Shaping a nanobody against a Sel1 repeat protein

The target is a Sel1 repeat family protein from Luteibacter anthropi, possibly a single domain of it. The site is a largely helical surface that mixes hydrophobic, polar and charged side chains.

Target sequence: MKFIFFAIVGAMIPWAAQALPDASNRSDAYPKAFSFNGIPAPDTLFHQQIPLLKKQASTGTADASAKAASLYEGLRKCRDLREQSSGGKADAYCKGVTQADLDSAFSWLTTAAEGGLPEATYVYATSAMDEEKRLLGTRASTSIKYEVVGKSRNYLETLAQSCNVDALRTLYDQRLKGGSLYEKDAAKAYAFQTELATLKPALIAKPERDSLASQLTPEQTSAAEAEAATYLSSRCR

Starting nanobody: QVQLVESGGGLVQAEGSLRLSCLVSGDLFSIGILGWYRQAPGKQREFVARIYPLGDTNYADSVRGRFTISKDNSKKTLYLQMGSLQPEDTAVYYCRLHLFRDYWGQGTQVTVSS

The two are predicted to dock like this:
């Protein structure tokens, strides 16, 4: 058994000064790492499914969270289709969907996320600030915005603690560019990028990695790589 | 800020009826998930009934068929019509609004005498 790109000596894996494992096998070394498949929106006849989905999502049963998530995704898809067709009419997908239906969408996302469906917590974390802005506009209090940010951060951080790749990508993007949930921080971005490059090498091209590294000192890149290695060994294995 | 104020609690005989009201201040009434919960002495707070923004409802099995949740968006008021009351329904009843976070009222006492 060999490990590790370790003709290069460092803190990464001290006893493994041998060659690193093949990059194609890095996901096998981290069996807890996972990605979401996307919550499917209802594809056709969504307008006919809405009464049943509402009933199923409101039951409080184990299945209710999945039904609430599907209902939210259908309503979000309908909203997006109407916005893309601003001079046109709603297509067959949105037939009979009212503005009141669209305004109710966030209550279904909230139901799904709080029902403990992990992918719904991710969708909450990436959508809730936009949903709050859409529903309340300038009427949202600072207290409400703070609660939404706090809850969204908690969902992302919990998913990252479970080695979820989608949460890591979102954390990386927010630290790289700044976002609604986190301020820009190139050193933290580099740590997340290192984690992503290790878990899914195809996601991070060498020029992208080199560009971010050029913004940092050698001490900063070393510290971020050590942080990433600690995270990967403790959370993803 | 959102505030919830319950009213309509009191003492009632078994098989009687009572209507609880919850007045909600703020902007979340029409888009939030509204509900009633209750806590009997020495017990944990339990779910009674829930109403979604557009009227879909759900009830605890112990009250299904006897209690009706409803709301009036123009008055920002949530209701619980309680019929066929039994001594086991004795509790403090709480109004809840949930969307971005939980908001709770202070509760109203319902006592059902045998």
């Amino acid at each position: 058994m060999k490990f590790i790109f370790f003709a290069i000596v460092g803190a990464m894996i001290p006893w493994a000064a041998q060659a690193l494992p093949d990059a194609s096998n890095r996901s096998d070394a981290y069996p807890k790492a996972f990605s979401f498949n996307g919550i499917p929106a209802p594809d056709t006849l969504f307008h006919q499914q809405i009464p049943l989905l509402k009933k199923q999502a409101s039951t409080g049963t184990a299945d209710a969270s999945a039904k609430a998530a599907s209902l939210y995704e259908g309503l979000r898809k309908c909203r997006d289709l109407r916005e893309q067709s601003s001079g046109g009419k709603a297509d067959a997908y949105c037939k009979g969907v009212t503005q009141a239906d669209l305004d109710s969408a966030f209550s279904w996302l909230t139901t799904a996320a709080e029902g403990g469906l992990p992918e719904a917590t991710y969708v909450y974390a990436t959508s809730a600030m936009d949903e709050e802005k859409r529903l309340l506009g300038t009427r949202a209090s600072t207290s409400i915005k703070y609660e939404v940010v706090g809850k969204s951060r908690n969902y992302l951080e919990t998913l990252a603690q479970s080695c979820n790749v989608d949460a890591l990508r979102t954390l990386y993007d927010q630290r790289l560019k700044g976002g609604s949930l986190y301020e820009k921080d190139a050193a933290k971005a580099y740590a997340f990028q290192t984690e992503l490059a290790t878990l899914k090498p195809a996601l991070i091209a060498k020029p992208e990695r080199d560009s971010l590294a050029s913004q940092l000192t050698p001490e900063q890149t070393s510290a971020a790589e050590a942080e990433a290695a600690t995270y990967l060994s403790s959370r993803c294995r | 800020q959102v505030q919830l104020v319950e009213s309509g609690g009191g003492l009632v005989q078994a098989e009687g009826s009572l209507r609880l009201s919850c007045l909600v201040s703020g902007d979340l009434f029409s888009i939030g998930i509204l509900g009633w919960y209750r806590q009997a002495p020495g017990k944990q707070r339990e779910f009674v009934a829930r109403i979604y923004p557009l009227g879909d409802t759900n009830y605890a099995d112990s009250v299904r068929g006897r209690f009706t949740i409803s709301k009036d968006n123009s008055k920002k008021t949530l209701y619980l019509q309680m019929g066929s009351l039994q001594p086991e329904d004795t509790a403090v009843y709480y109004c809840r609004l949930h969307l971005f976070r939980d908001y709770w009222g202070q509760g109203t006492q319902v006592t059902v005498s045998s």

Numbering runs sequentially along each chain and follows no antibody scheme. Every structure and every change in binding here is predicted, not measured. Each mutant is made from, and compared with, the best design so far, called the parent.

What does p.Leu54Gln do to binding? It is predicted to weaken it. The binder's Leu54, in CDR2, rests against the target's Ala100, Asp101 and Ser104, which glutamine only grazes. Polar as this patch is, it seems to suit leucine's shape. We keep the parent.

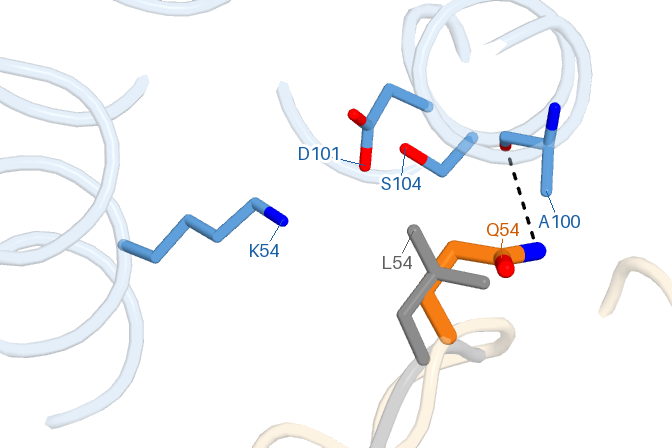
Substitution p.Leu54Gln near target Ala100, Asp101 and Ser104, with the old side chain gray, the new one orange and target residues blue. Only one of the repeated predictions is pictured each time, with dashes for its possible hydrogen bonds; the discussion ignores those that don't recur across predictions.

Does p.Asp56Glu raise binding? It doesn't; predicted binding is about flat. CDR2's Asp56 touches the target's Lys54. The longer glutamate keeps that contact and the charge, and also reaches target Trp108, while the binder's His98 loses target Thr110. Aspartate stays.

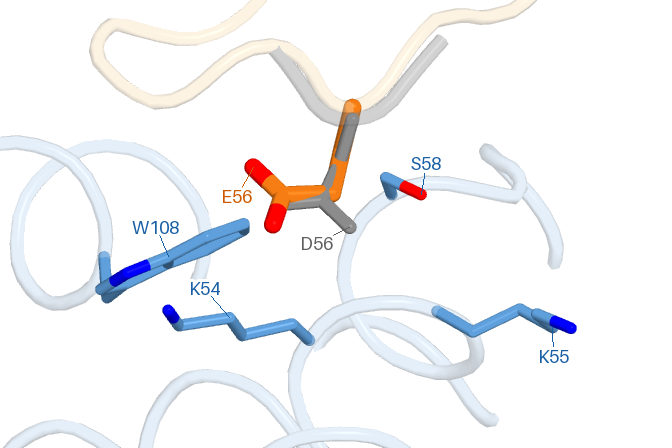
Substitution p.Asp56Glu beside target Lys54 and Trp108.

Is p.Ile31His positive, negative or null for affinity? Strongly negative, the prediction says. CDR1's Ile31 lies against the target's Leu135, and with histidine no reliable complex emerges. A polar ring is probably a poor partner for that leucine.

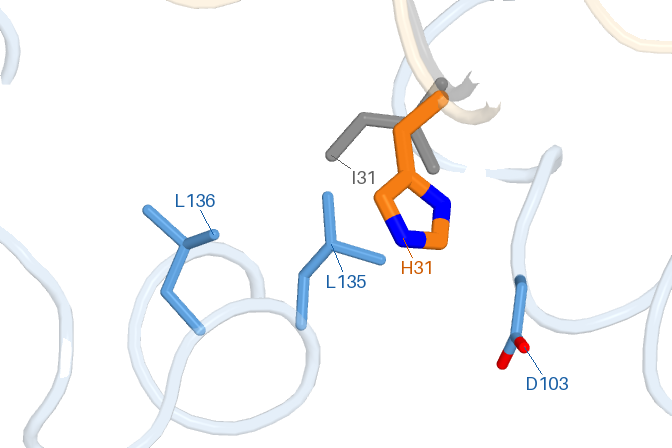
Substitution p.Ile31His near target Leu135 and Leu136.

What happens with p.Leu54Glu/p.Asn58Ala? Predicted binding falls sharply. Besides replacing Leu54, this removes CDR2's Asn58 side chain, which touches target Ser58 and Thr59 and hydrogen-bonds to the Thr59 backbone. The mutant cannot be placed with confidence, and by itself cannot tell us which substitution is responsible.

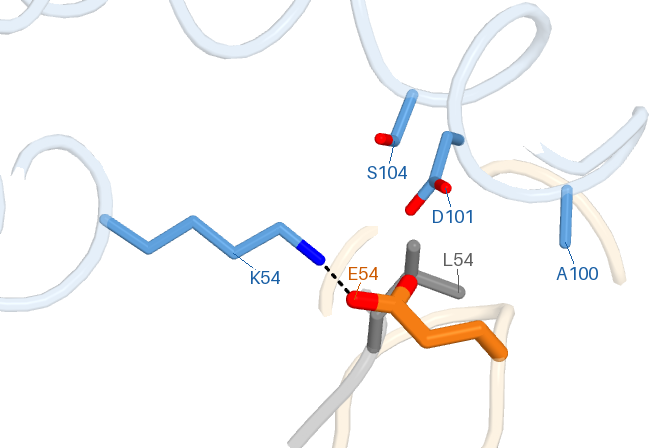
Substitution p.Leu54Glu near target Ala100, Asp101 and Ser104.

Does p.Tyr52His/p.Asp56Glu raise binding? No, it is predicted to lower it. CDR2's Tyr52 contacts the target's Ser58 and Trp108. Histidine keeps Trp108, loses Ser58 and hydrogen-bonds to target Thr111, while Glu56 again touches Lys54 and Trp108. Since Glu56 alone is neutral, the cost may come from histidine in this parent or from the pairing.

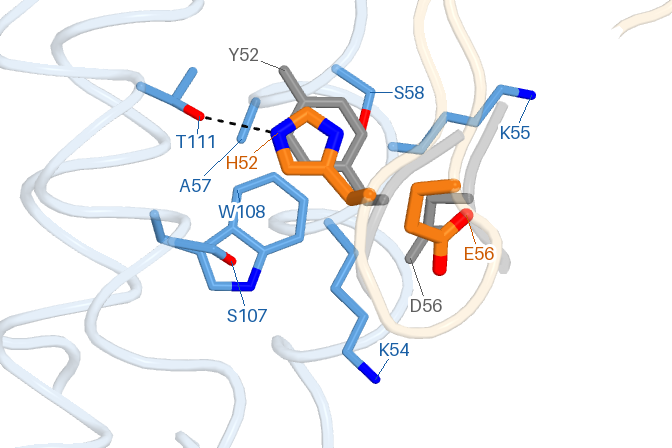
Substitutions p.Tyr52His/p.Asp56Glu near target Lys54, Ser58, Trp108 and Thr111.

How would you rate p.Leu54Glu alone? Strongly negative for predicted affinity. Again there is no dependable complex, so this substitution is enough to do the damage without Ala58. Glutamate likely forfeits leucine's fit and also brings a negative charge toward the target's Asp101.

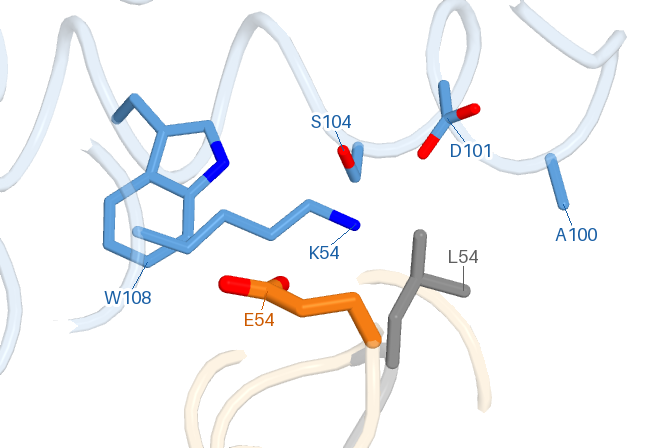
Substitution p.Leu54Glu laid onto the parent's pose, near target Ala100, Asp101 and Ser104.

What does p.Ile31Tyr/p.Asn58Gln do? It greatly weakens modelled binding. Tyr31 keeps the target's Leu135, adds Leu136 and hydrogen-bonds to Arg139, while Gln58 bonds to target Ser58 but leaves Thr59. The whole nanobody shifts, and its Tyr52, Pro53 and Leu54 lose target Ser58, Ser107 and Asp101, respectively. The larger side chains may gain their contacts at the expense of CDR2's seating.

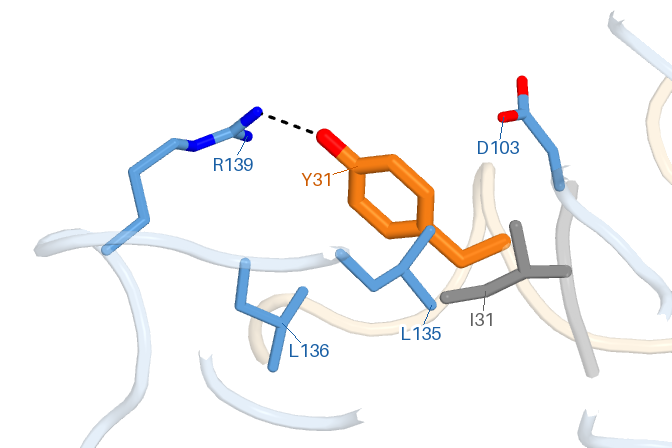
Substitution p.Ile31Tyr near target Leu135, Leu136 and Arg139.

Does p.Phe100Gln improve binding? No, the prediction drops steeply. CDR3's Phe100 nestles among the target's Phe106, Glu132, Leu136, Ile144 and Val148. Glutamine yields no trustworthy complex, presumably because a flexible amide cannot replace an aromatic ring in this mostly hydrophobic pocket.

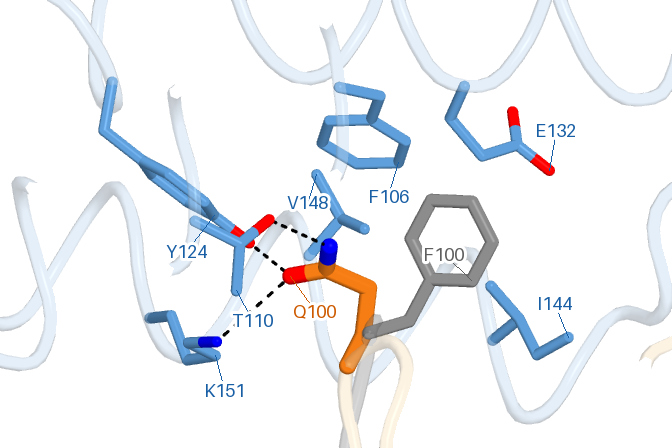
Substitution p.Phe100Gln among target Phe106, Glu132, Ile144 and Val148.

Is p.His98Asn positive, negative or null? Negative for predicted affinity. CDR3's His98 leans on the target's Thr110 and Glu114 and hydrogen-bonds to the latter. Asparagine keeps the bond but loses the ring's packing, which may outweigh gains elsewhere, including a salt bridge from binder Arg96 to Glu114. The starting design remains the parent.

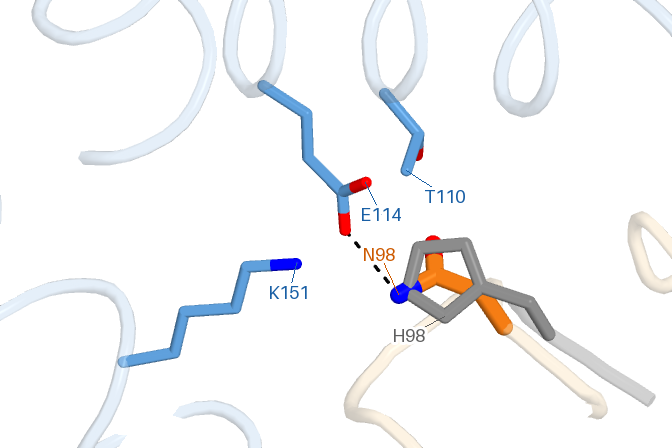
Substitution p.His98Asn near target Thr110, Glu114 and Lys151.

What does p.His98Asn/p.Arg101Gly do to binding? It is predicted to strengthen it. Asn98 now hydrogen-bonds to the target's Lys151 as well as Glu114. CDR3's Arg101 lies against target Glu147, whereas glycine hardly meets the surface. Elsewhere, the binder's Gln1 bonds to target Ser143, and its Val2 and Leu28 reach Ile144, which Phe100 lets go.

Since Asn98 alone scores worse, glycine makes the difference in this pair, though it is never tested alone. Removing a long, positive side chain near Lys151 may let the loop settle. This mutant becomes the parent.

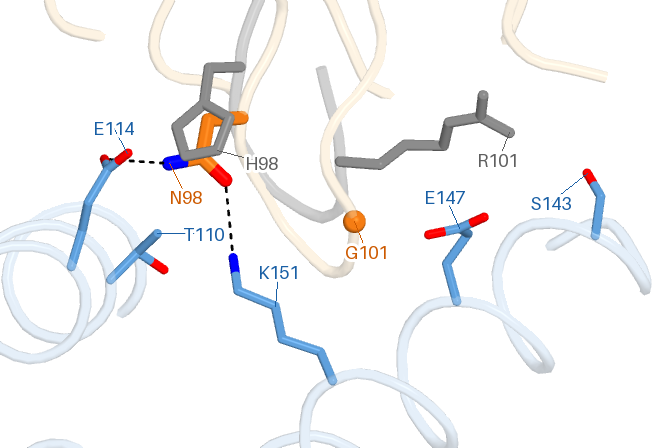
Substitutions p.His98Asn/p.Arg101Gly near target Glu114, Glu147 and Lys151.

Does p.Ile33Leu/p.Asp56Trp raise binding? It doesn't; predicted binding falls. CDR1's Ile33 sits against the target's Ser107 and Thr110, while leucine only brushes Thr111 and Glu114. Trp56 presses on target Lys54, Lys55 and Trp108, where this parent's aspartate makes only light contact. The added bulk brings no net gain, but we cannot separate the two effects.

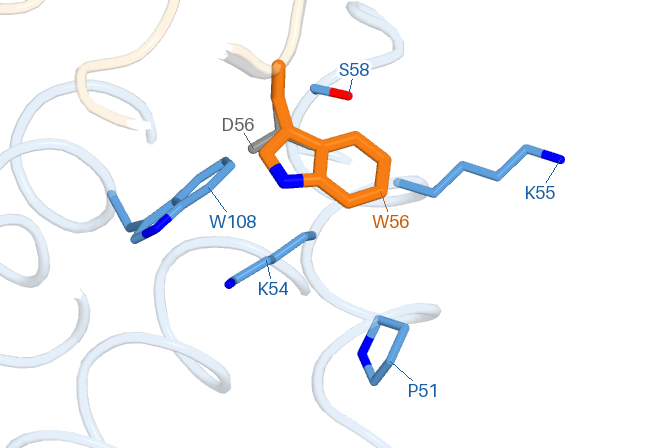
Substitution p.Asp56Trp beside target Lys54, Lys55 and Trp108.

How would you rate p.Ile33Pro/p.Gly101Lys? Negative for computed affinity. Pro33 keeps the target's Ser107 but loses Thr110. Lys101 touches target Glu147 and hydrogen-bonds to Ser143, while the contacts recently gained by binder Gln1, Val2 and Leu28 disappear. That fits the idea that a long side chain at 101 gets in the way, although proline may share the blame.

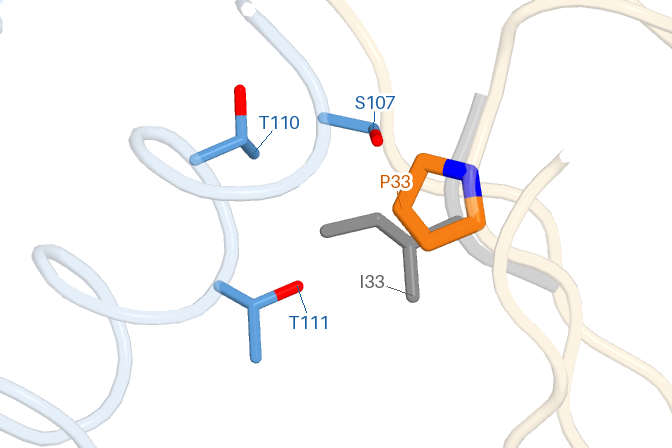
Substitution p.Ile33Pro near target Ser107 and Thr110.

What does p.Ile33Leu do alone? It probably weakens predicted binding, though this is less certain. Leucine gives up the target's Ser107 and Thr110 and only skims Thr111, and the binder's Asn58 loses its bond to the Thr59 backbone. Isoleucine branches closer to the main chain, which may put its bulk where this surface needs it. It stays.

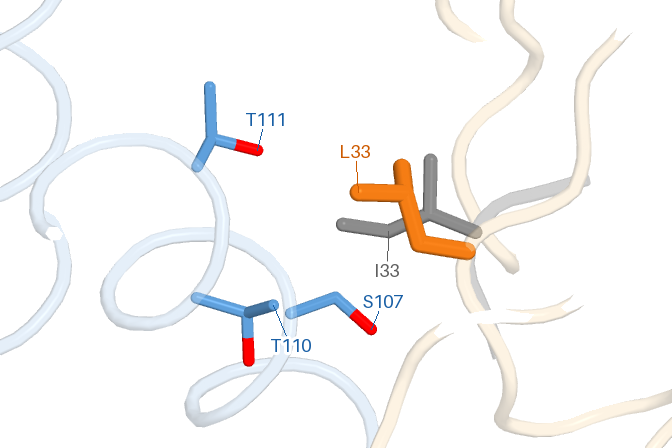
Substitution p.Ile33Leu near target Ser107, Thr110 and Thr111.

Does p.Tyr52Asn/p.Phe100Val raise binding? No, it lowers predicted binding drastically. In this parent, Tyr52 touches the target's Ser58 and Trp108 and hydrogen-bonds to Thr111. Phe100 fills its pocket and makes a backbone hydrogen bond with target Val148. With both rings replaced by smaller groups, no convincing complex forms, and either loss could be the cause.

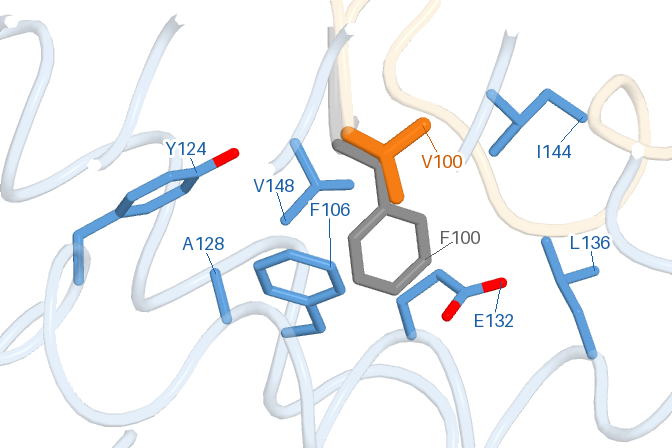
Substitution p.Phe100Val among target Phe106, Glu132 and Val148.

Is p.Leu28Ile/p.Tyr52Thr positive, negative or null? Strongly negative, by prediction. CDR1's Leu28 contacts the target's Leu136 and Ile144, and isoleucine changes its branching, while threonine removes the ring beside target Trp108. The mutant has no reliable placement. Losing the ring is a plausible cause, but neither substitution is isolated.

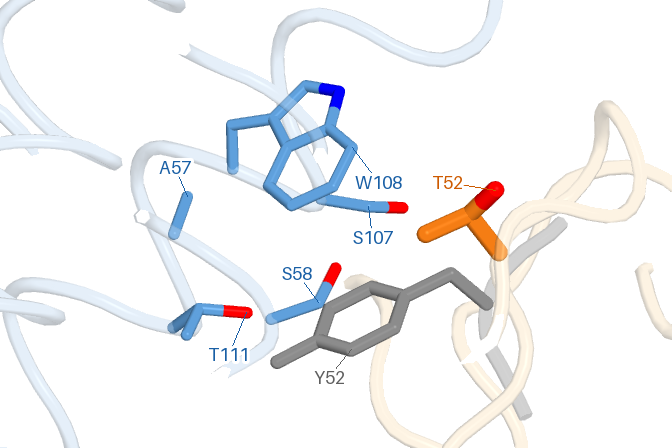
Substitution p.Tyr52Thr near target Ser58, Trp108 and Thr111.

What does p.Tyr52His do alone? It strengthens predicted binding. Histidine stays against the target's Trp108 and Thr111, giving up Ser58 and the hydrogen bond to Thr111. Farther away, the binder's Leu99 gains a backbone bond to target Lys151 and Phe100 regains Ile144, though Gln1 loses Ser143.

A smaller ring may let CDR3 seat better. Histidine here fares worse alongside Glu56 in the starting design, so the benefit seems to depend on context. This mutant becomes the parent.

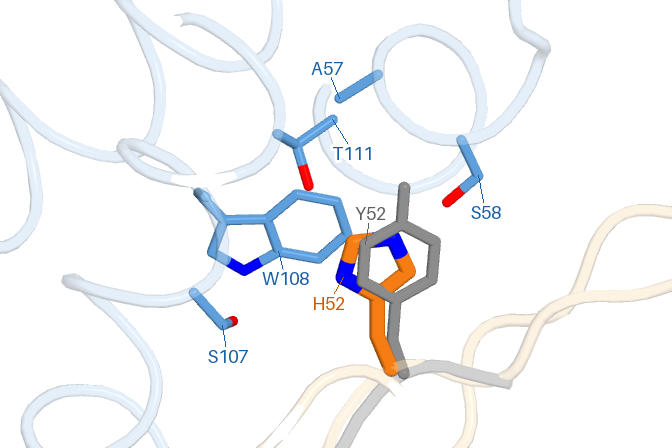
Substitution p.Tyr52His near target Ser58, Trp108 and Thr111.

Does p.Leu54Ile raise binding? It doesn't; it is predicted to lower it. Isoleucine keeps the target's Ala100 but loses Asp101 and Ser104, and the binder's Phe100 loses its backbone bond to target Val148. Taken with glutamine and glutamate, this suggests that the position needs leucine's shape as well as its hydrophobicity.

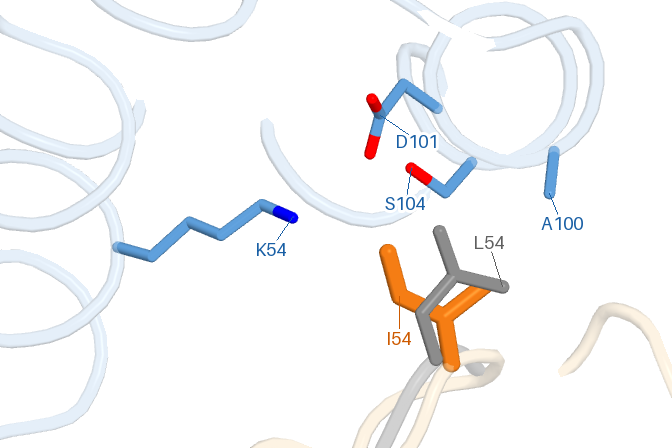
Substitution p.Leu54Ile near target Ala100, Asp101 and Ser104.

The best design therefore carries p.Tyr52His/p.His98Asn/p.Arg101Gly. It is predicted to bind far better than the start, with a confidently modelled interface.

Final nanobody: QVQLVESGGGLVQAEGSLRLSCLVSGDLFSIGILGWYRQAPGKQREFVARIHPLGDTNYADSVRGRFTISKDNSKKTLYLQMGSLQPEDTAVYYCRLNLFGDYWGQGTQVTVSS

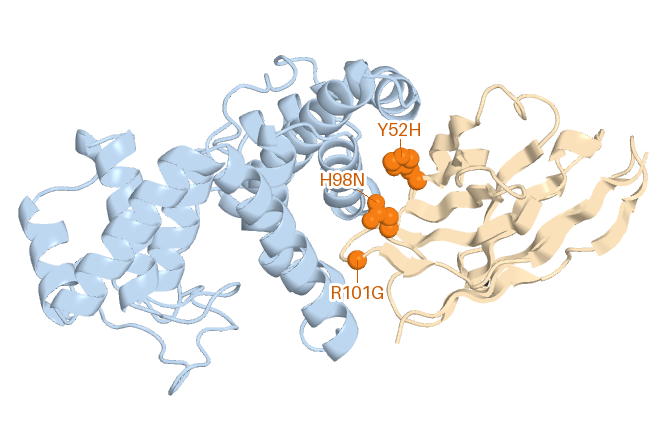
The final complex, with the target pale blue, the binder pale orange and side chains that differ from the start as orange spheres.

So what does this target want? In the binder's CDR3, the predictions favor aromatic Phe100 in the pocket around target Phe106, Ile144 and Val148, with Leu99 beside it. They favor Asn98, bonding to target Glu114 and Lys151, when it is paired with glycine at 101.

In CDR2, they favor a ring at 52 against target Trp108, preferably histidine once CDR3 has those changes, and leucine at 54. Position 56 accepts either acid in the starting design. In CDR1, they favor keeping hydrophobic Leu28 and Ile31 against target Leu136 and Leu135 and, less certainly, Ile33 against Ser107 and Thr110.

The predictions argue against histidine at binder position 31, glutamine at 100, and polar or differently branched side chains at 54, above all an acid. Added contacts do not guarantee better predicted binding here, and a substitution is best judged in the parent that will carry it.